# Side-chain edits in a nanobody designed against very short patch repair endonuclease

The starting design was a 123-residue nanobody modelled against the C-terminal region and neighbouring loops of very short patch repair endonuclease. All structures and binding effects described here were model predictions, and experiments might show otherwise.

Target sequence: MADNLTTEQRTKCMSNIRSKWTDQEKKIHSYLKANKIKHQMHPALSGSPDLLLKNTNTAIFLHGCFWHKCPKCYKEPKSNKEYWLPKIENNVKRDRKNVKLLKSEGFLILKVWEHQIKKDFDKVLRKLVKNGI

Starting nanobody: EVQLVESGGGVVQPGGSLRLSCAASGFTLSDYFNYWYRQAAGIERELIASISTGGKTRYVDSVKGRFTISRDNSENTMYLQMNSLRAEDTGLYYCASFRSGDNVDIPDVESYWGQGTLVTVSS

Backbone model:
Amino acid sequence: MADNLTTEQRTKCMSNIRSKWTDQEKKIHSYLKANKIKHQMHPALSGSPDLLLKNTNTAIFLHGCFWHKCPKCYKEPKSNKEYWLPKIENNVKRDRKNVKLLKSEGFLILKVWEHQIKKDFDKVLRKLVKNGI
Amino acid sequence: EVQLVESGGGVVQPGGSLRLSCAASGFTLSDYFNYWYRQAAGIERELIASISTGGKTRYVDSVKGRFTISRDNSENTMYLQMNSLRAEDTGLYYCASFRSGDNVDIPDVESYWGQGTLVTVSS
């Protein structure tokens, strides 16, 4: 097993979704602009959603499947459980709190999972346009 | 069968009032975010008001103070009270209901739309 490569790979993968202006976010932004969908990237809202679709007041979270414990993709880490499990559980708890708060503030919430983007990004983009009008 | 049906549109003079209704069947309106949109001739449809599942309302600036969205859960109906109507309020008014789902295979939003009711404000 590579020394720290698994940890670095997990950290890089998780940070990839949480960084501003990832390649995915740039593509989403360009696509929404081209389709004249009113939106705001990185809006200053509770929980720091990745974007807002203004016409439906929909806050969108781009979730990494490991970090946010995706129901379909998540597999418990096989090593360093004492390091990873508390971080993942705290992140899930924070996600639930932020979603509840945003709903009470009048936002519709849409989660977009890493595996959905990897499987068919064009379908994700079309769904965002459909929900943004 | 799921349906949203708008009613209450008509012709009214500037300064007048109208109350639009949006009756839902086949689903519970309060489980959804509910919206009013309008579309004037030659212009893209615009959101004008919304009410969340928890009852929080939002309005665009052009209607704020003049329009009130409300929901009657016992009648499964939402309303748009429009006061102090202006010529620029003329258009086709649509109701819509949106809910996020829990399907993890695709991004999951259920959406329903009415067919619209016409409001004409003319002097």

Residues are numbered sequentially along each chain, not by an antibody scheme. Edited residues belong to the binder, and their contact partners to the target.

The binder's Phe33 (CDR1) lay against target residues Gly106, Phe107 and Leu108, while its Tyr35, Tyr37 and Arg58 hydrogen-bonded to the target backbone at Thr56, Asn55 and Glu105, respectively. CDR3 reached across the target strand carrying Leu110 toward the C-terminal helix. Each variant was made from, and compared with, the best design so far, called the template.

## Ser100→Thr and Asp105→Arg

In CDR3, Ser100 hydrogen-bonded to the backbone of target Ile109, and Asp105 formed a salt bridge with Lys72. Replacing both was predicted to improve binding, and this variant became the template. Thr100 rested against Leu110, whereas Arg105 only grazed Gln116. Threonine's extra methyl group may have outweighed the lost salt bridge, but neither edit was tested alone.

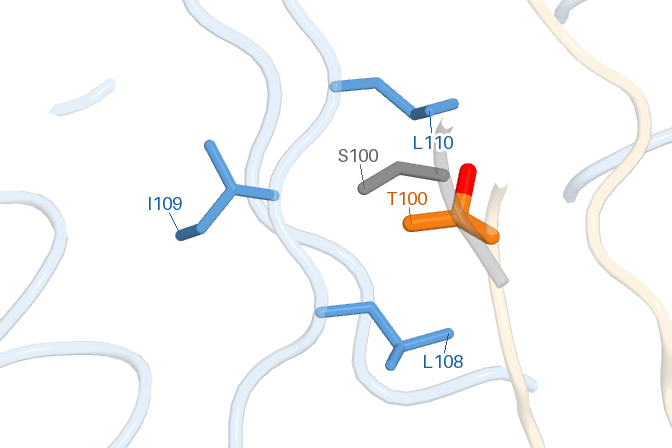
Ser100→Thr, with the old side chain in gray, the new in orange, and target Leu108, Ile109 and Leu110 in blue. In every panel, a dashed line is a polar contact in that particular model; the discussion ignores those that don't recur across predictions.

## Phe98→Tyr

Phe98, early in CDR3, touched target Asn55, Thr56 and Leu108. Adding a hydroxyl was predicted to weaken binding greatly. The model could not place the variant reliably, perhaps because a polar ring tip was costly to bury.

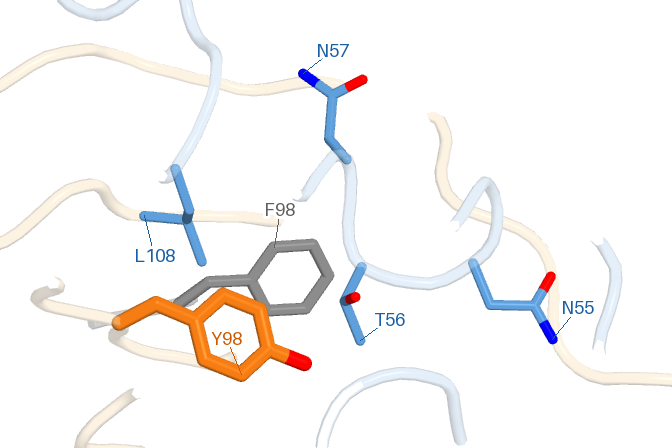
Phe98→Tyr beside target Asn55, Thr56, Asn57 and Leu108.

## Phe33→Leu and Phe98→Trp

Phe33 met target Lys103, Gly106 and Leu108, sharing the last with Phe98. With leucine and tryptophan in their places, the nanobody was far less likely to bind, by the model. No dependable complex emerged. Shrinking one side chain or enlarging the other could have spoiled the fit around Leu108.

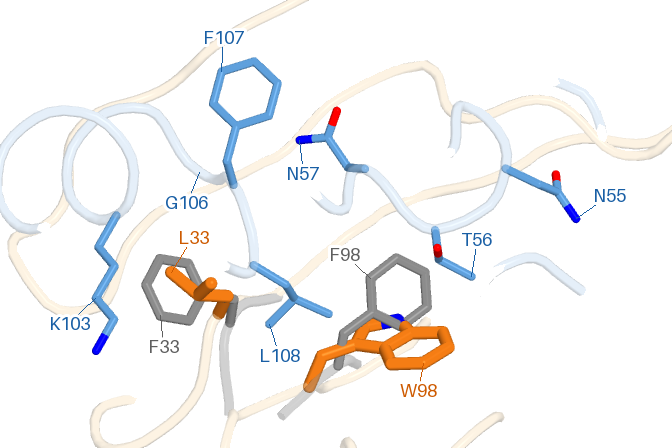
Phe33→Leu and Phe98→Trp with target Thr56, Gly106, Phe107 and Leu108.

## Pro107→Glu and Ser111→Tyr

In CDR3, Pro107 lay on target Leu110 and made a backbone hydrogen bond to Asn131, while Ser111 brushed Thr56. The pair of edits was predicted to impair binding. Glu107 hydrogen-bonded to Gln116 and Tyr111 met Lys130, gains that may not have repaid the loss of proline's contacts and rigidity.

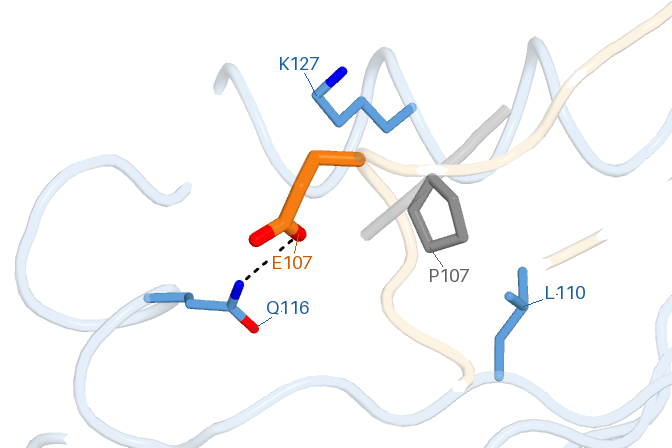
Pro107→Glu near target Leu110, Gln116 and Lys127.

## Asn103→Val and Val109→Gln

Asn103 in CDR3 had no stable partner, but Val109 touched target Thr56 and Asn131, bonding to the latter through its backbone. These edits were predicted to impair binding severely, and the variant's placement was uncertain. Exchanging a compact nonpolar contact for a long amide at position 109 was a plausible cause, though not an isolated one.

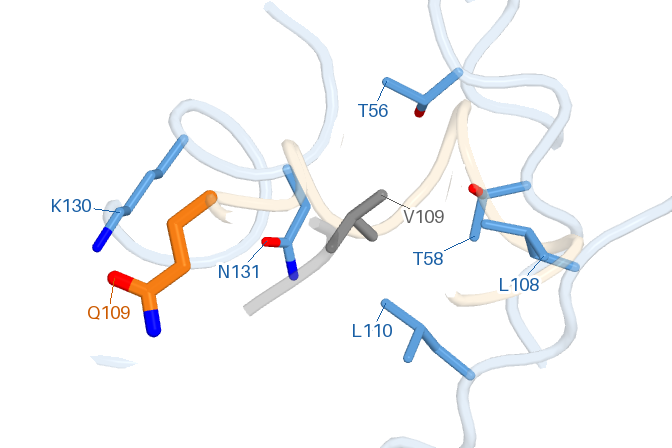
Val109→Gln, overlaid on the template's pose, near target Thr56, Leu110 and Asn131.

## Val104→Asp and Pro107→Asp

Val104 in CDR3 touched target Pro71 and made a backbone hydrogen bond to Gln116; Pro107 still engaged Leu110 and Asn131. Two aspartates here were predicted to strengthen binding, and both entered the template.

Asp104 occupied a different site, forming a salt bridge with Lys103, resting on Ile109 and Lys111, and pairing backbones with Lys111. Asp107 hydrogen-bonded to Gln116 and formed a salt bridge with Lys127. Matching acids to this lysine-rich surface probably anchored the loop, although their separate contributions remained unknown.

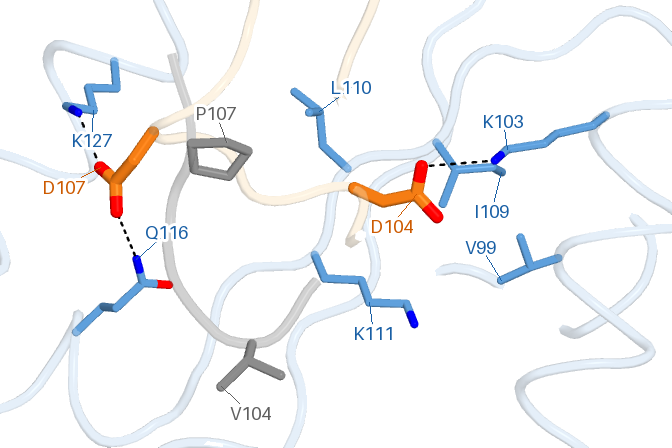
Val104→Asp and Pro107→Asp, with the old binder overlaid on the new pose, near target Lys103, Lys111, Gln116 and Lys127.

## Tyr35→Phe and Asp107→Thr

Tyr35 in CDR1 lay against target Thr56 and bonded to its backbone, while Asp107 held Gln116 and Lys127. By the model, this variant was less likely to bind. Phe35 touched Thr56 and Leu108 without the hydrogen bond, and Thr107 scarcely reached aspartate's partners. Either polar loss could have been responsible.

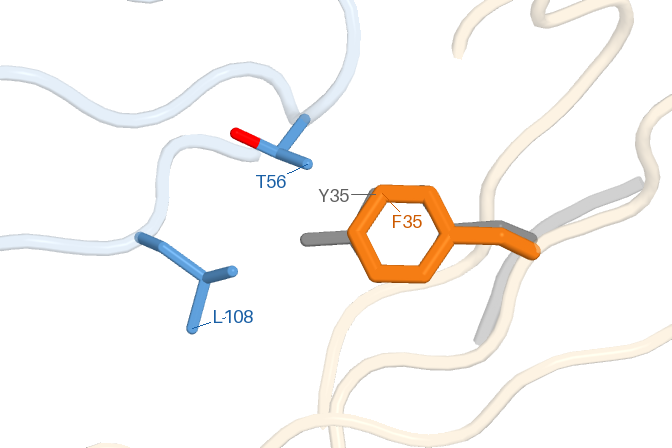
Tyr35→Phe beside target Thr56 and Leu108.

## Phe33→Leu and Asp104→Lys

Phe33 covered target Gly106, Phe107 and Leu108, and Asp104 paired with Lys103. Together, the replacements were predicted to weaken binding sharply. Leu33 kept the same partners, whereas Lys104 brought a positive charge close to Lys103. Repulsion was a likely factor, although losing the aromatic ring may also have mattered.

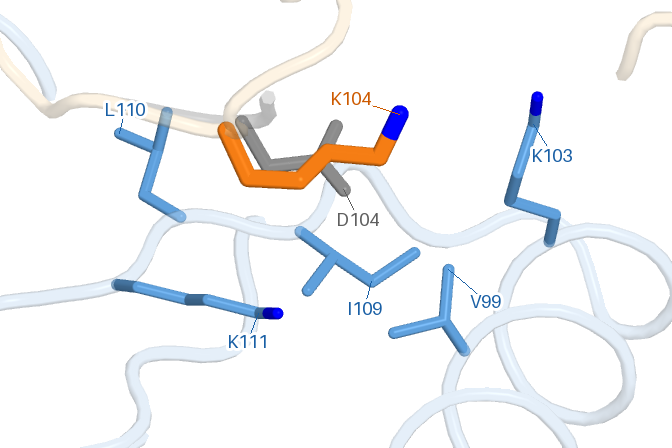
Asp104→Lys near target Lys103, Ile109 and Lys111.

## Ser52→Thr

Ser52 in CDR2 made only glancing contact with target Lys103 and Gly106. Threonine was predicted to impair binding. It settled against Gly106, but binder Lys56 and Arg58 lost their contact with that glycine, and Arg58 also left target Phe107. The added methyl group may have displaced these neighbours.

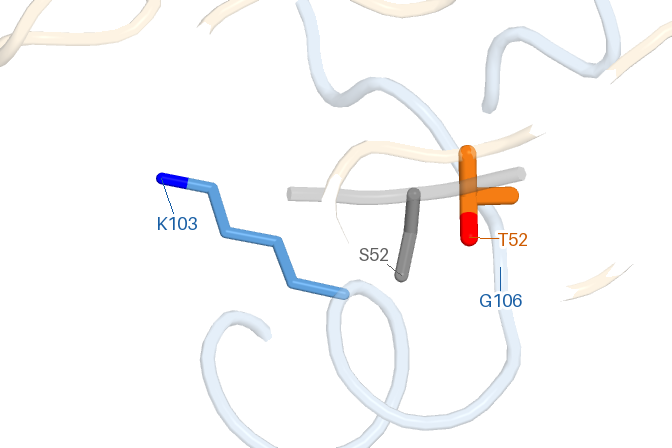
Ser52→Thr beside target Lys103 and Gly106.

## Tyr35→Gln and Asp104→Arg

Tyr35 supplied a hydrogen bond to target Thr56, and Asp104 the salt bridge to Lys103. Editing both left the nanobody much less likely to bind, by the model. Without a trustworthy pose, ring loss and charge reversal could only be suspected as causes.

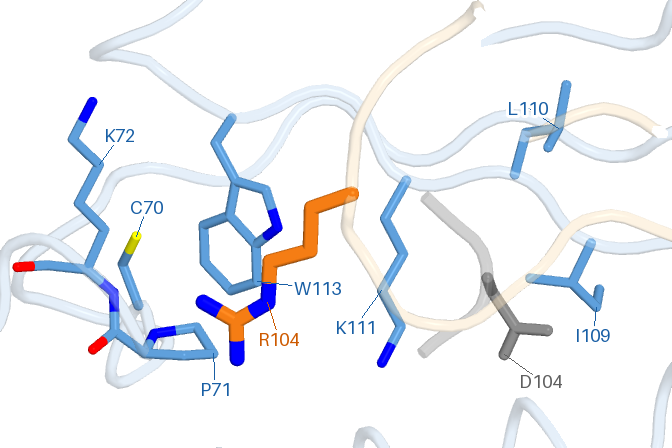
Asp104→Arg, overlaid on the template's pose, with target Pro71, Lys72, Ile109 and Lys111.

## Phe98→Gln and Asp104→Asn

In this template Phe98 touched target Thr56, while Asp104 engaged Lys103, Ile109 and Lys111. The two amides were predicted to weaken binding. Gln98 met Leu108 and hydrogen-bonded to Asn131; Asn104 retained the backbone pairing with Lys111 but lacked the salt bridge. The missing charge, the missing ring or binder Arg58's lost contacts could each have contributed.

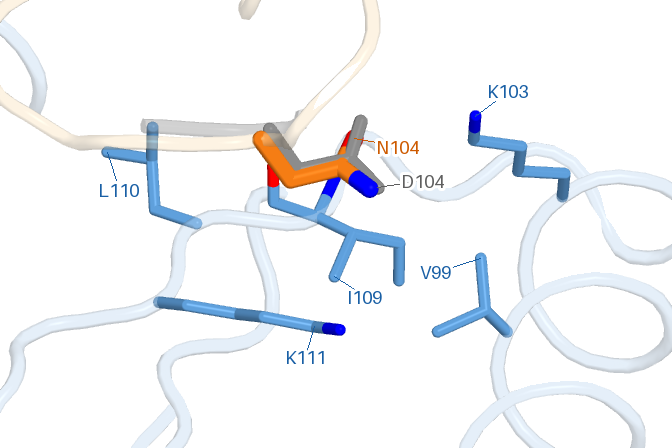
Asp104→Asn near target Lys103, Ile109 and Lys111.

## Arg58→Asn and Val109→Ile

Arg58 in CDR2 bonded to the backbone of target Glu105 and lay over Gly106 and Phe107, while Val109 touched Leu110 and Asn131. Predicted binding was essentially unchanged, so the template was retained. Asn58 made only marginal contact, and Ile109 additionally reached Ile133. A loss and a gain may have cancelled.

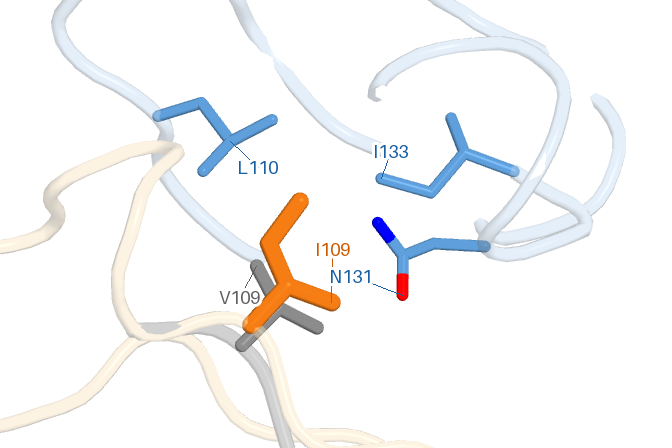
Val109→Ile among target Leu110, Asn131 and Ile133.

## Ile106→Leu

Ile106 in CDR3 sat against Lys127 and Leu128 of the target's C-terminal helix. Its isomer leucine was predicted to improve binding and was carried forward. Leu106 kept both partners and added Val124, suggesting that branching farther from the backbone fitted the helix surface more closely.

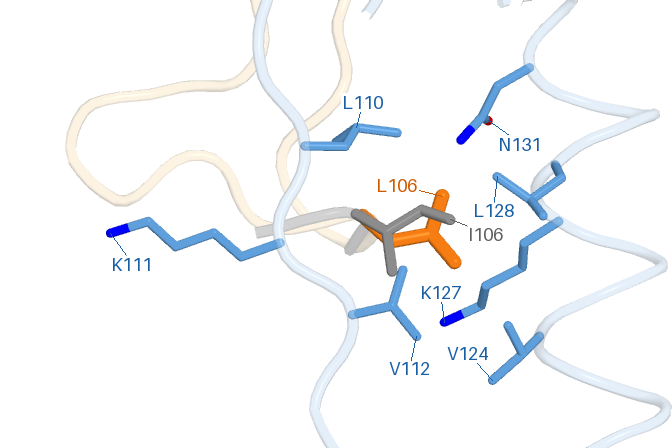
Ile106→Leu beside target Val124, Lys127 and Leu128.

## Phe98→Tyr on the Leu106 template

Phe98 now contacted target Thr56 and Gly132. Tyrosine was again predicted to impair binding, though less severely than before. Tyr98 touched Thr56 and Leu108 but gained no hydrogen bond to the target, consistent with a hydroxyl that gave up water without compensation.

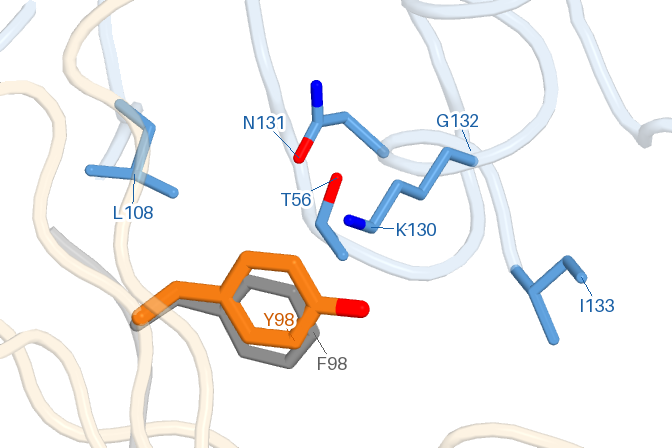
Phe98→Tyr with target Thr56, Leu108 and Gly132.

## Tyr35→Thr

Tyr35 still rested on target Thr56 and hydrogen-bonded to its backbone. Threonine alone was predicted to weaken binding greatly. It made no lasting contact, and binder Phe98 also lost Thr56. The short side chain evidently could not deliver its hydroxyl as far as tyrosine's ring had.

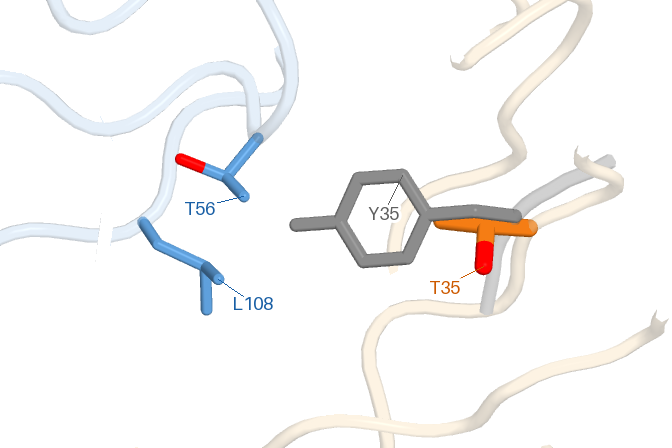
Tyr35→Thr near target Thr56 and Leu108.

## Leu106→Phe

Leu106 lay among target Val124, Lys127 and Leu128. The phenylalanine variant was less likely to bind, by the model. Phe106 reached Val112 and Gln116 and gained backbone hydrogen bonds, but left Leu128. Binder Thr100 also lost target Ile109, and binder Asp107 its salt bridge, so the larger ring probably shifted the loop at its neighbours' expense.

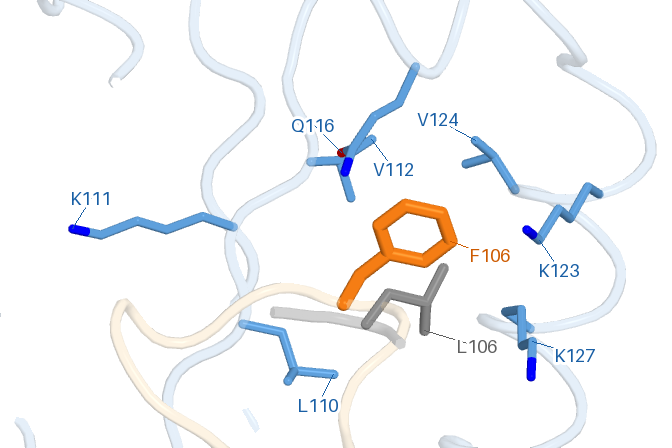
Leu106→Phe among target Val112, Gln116, Val124 and Lys127.

## Ser100→Thr, Val104→Asp, Asp105→Arg, Ile106→Leu and Pro107→Asp combined

The best design carried these five CDR3 edits. It had a confidently modelled interface and was, by the model, far more likely to bind than the start.

Final nanobody: EVQLVESGGGVVQPGGSLRLSCAASGFTLSDYFNYWYRQAAGIERELIASISTGGKTRYVDSVKGRFTISRDNSENTMYLQMNSLRAEDTGLYYCASFRTGDNDRLDDVESYWGQGTLVTVSS

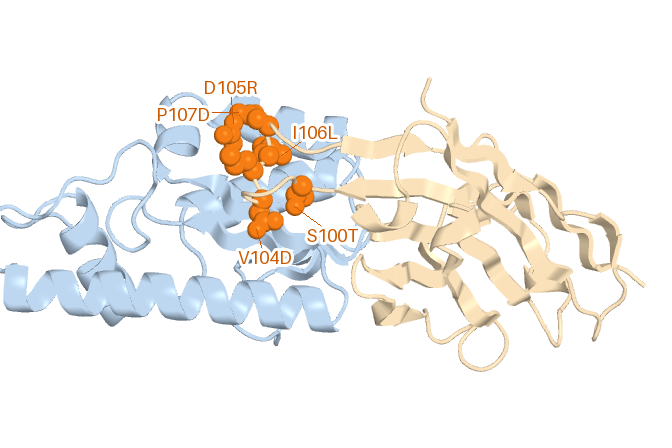
The final complex, with the target in pale blue, the binder in pale orange and side chains differing from the start as orange spheres.

Against this target, the predictions favored a binder with Tyr35 and Phe98 around target Thr56, a small serine at position 52, and Leu106 against the C-terminal helix. Single edits supported each of these preferences. Paired edits suggested aspartates at binder positions 104 and 107, facing target Lys103 and Lys127, together with Thr100 along the strand, an aromatic Phe33, and valine or isoleucine at 109.

The predictions disfavored shortening Tyr35, adding polarity to Phe98, enlarging Ser52 or Leu106 and, less certainly, placing a positive charge at position 104. A new contact often counted for little when neighbouring residues lost theirs.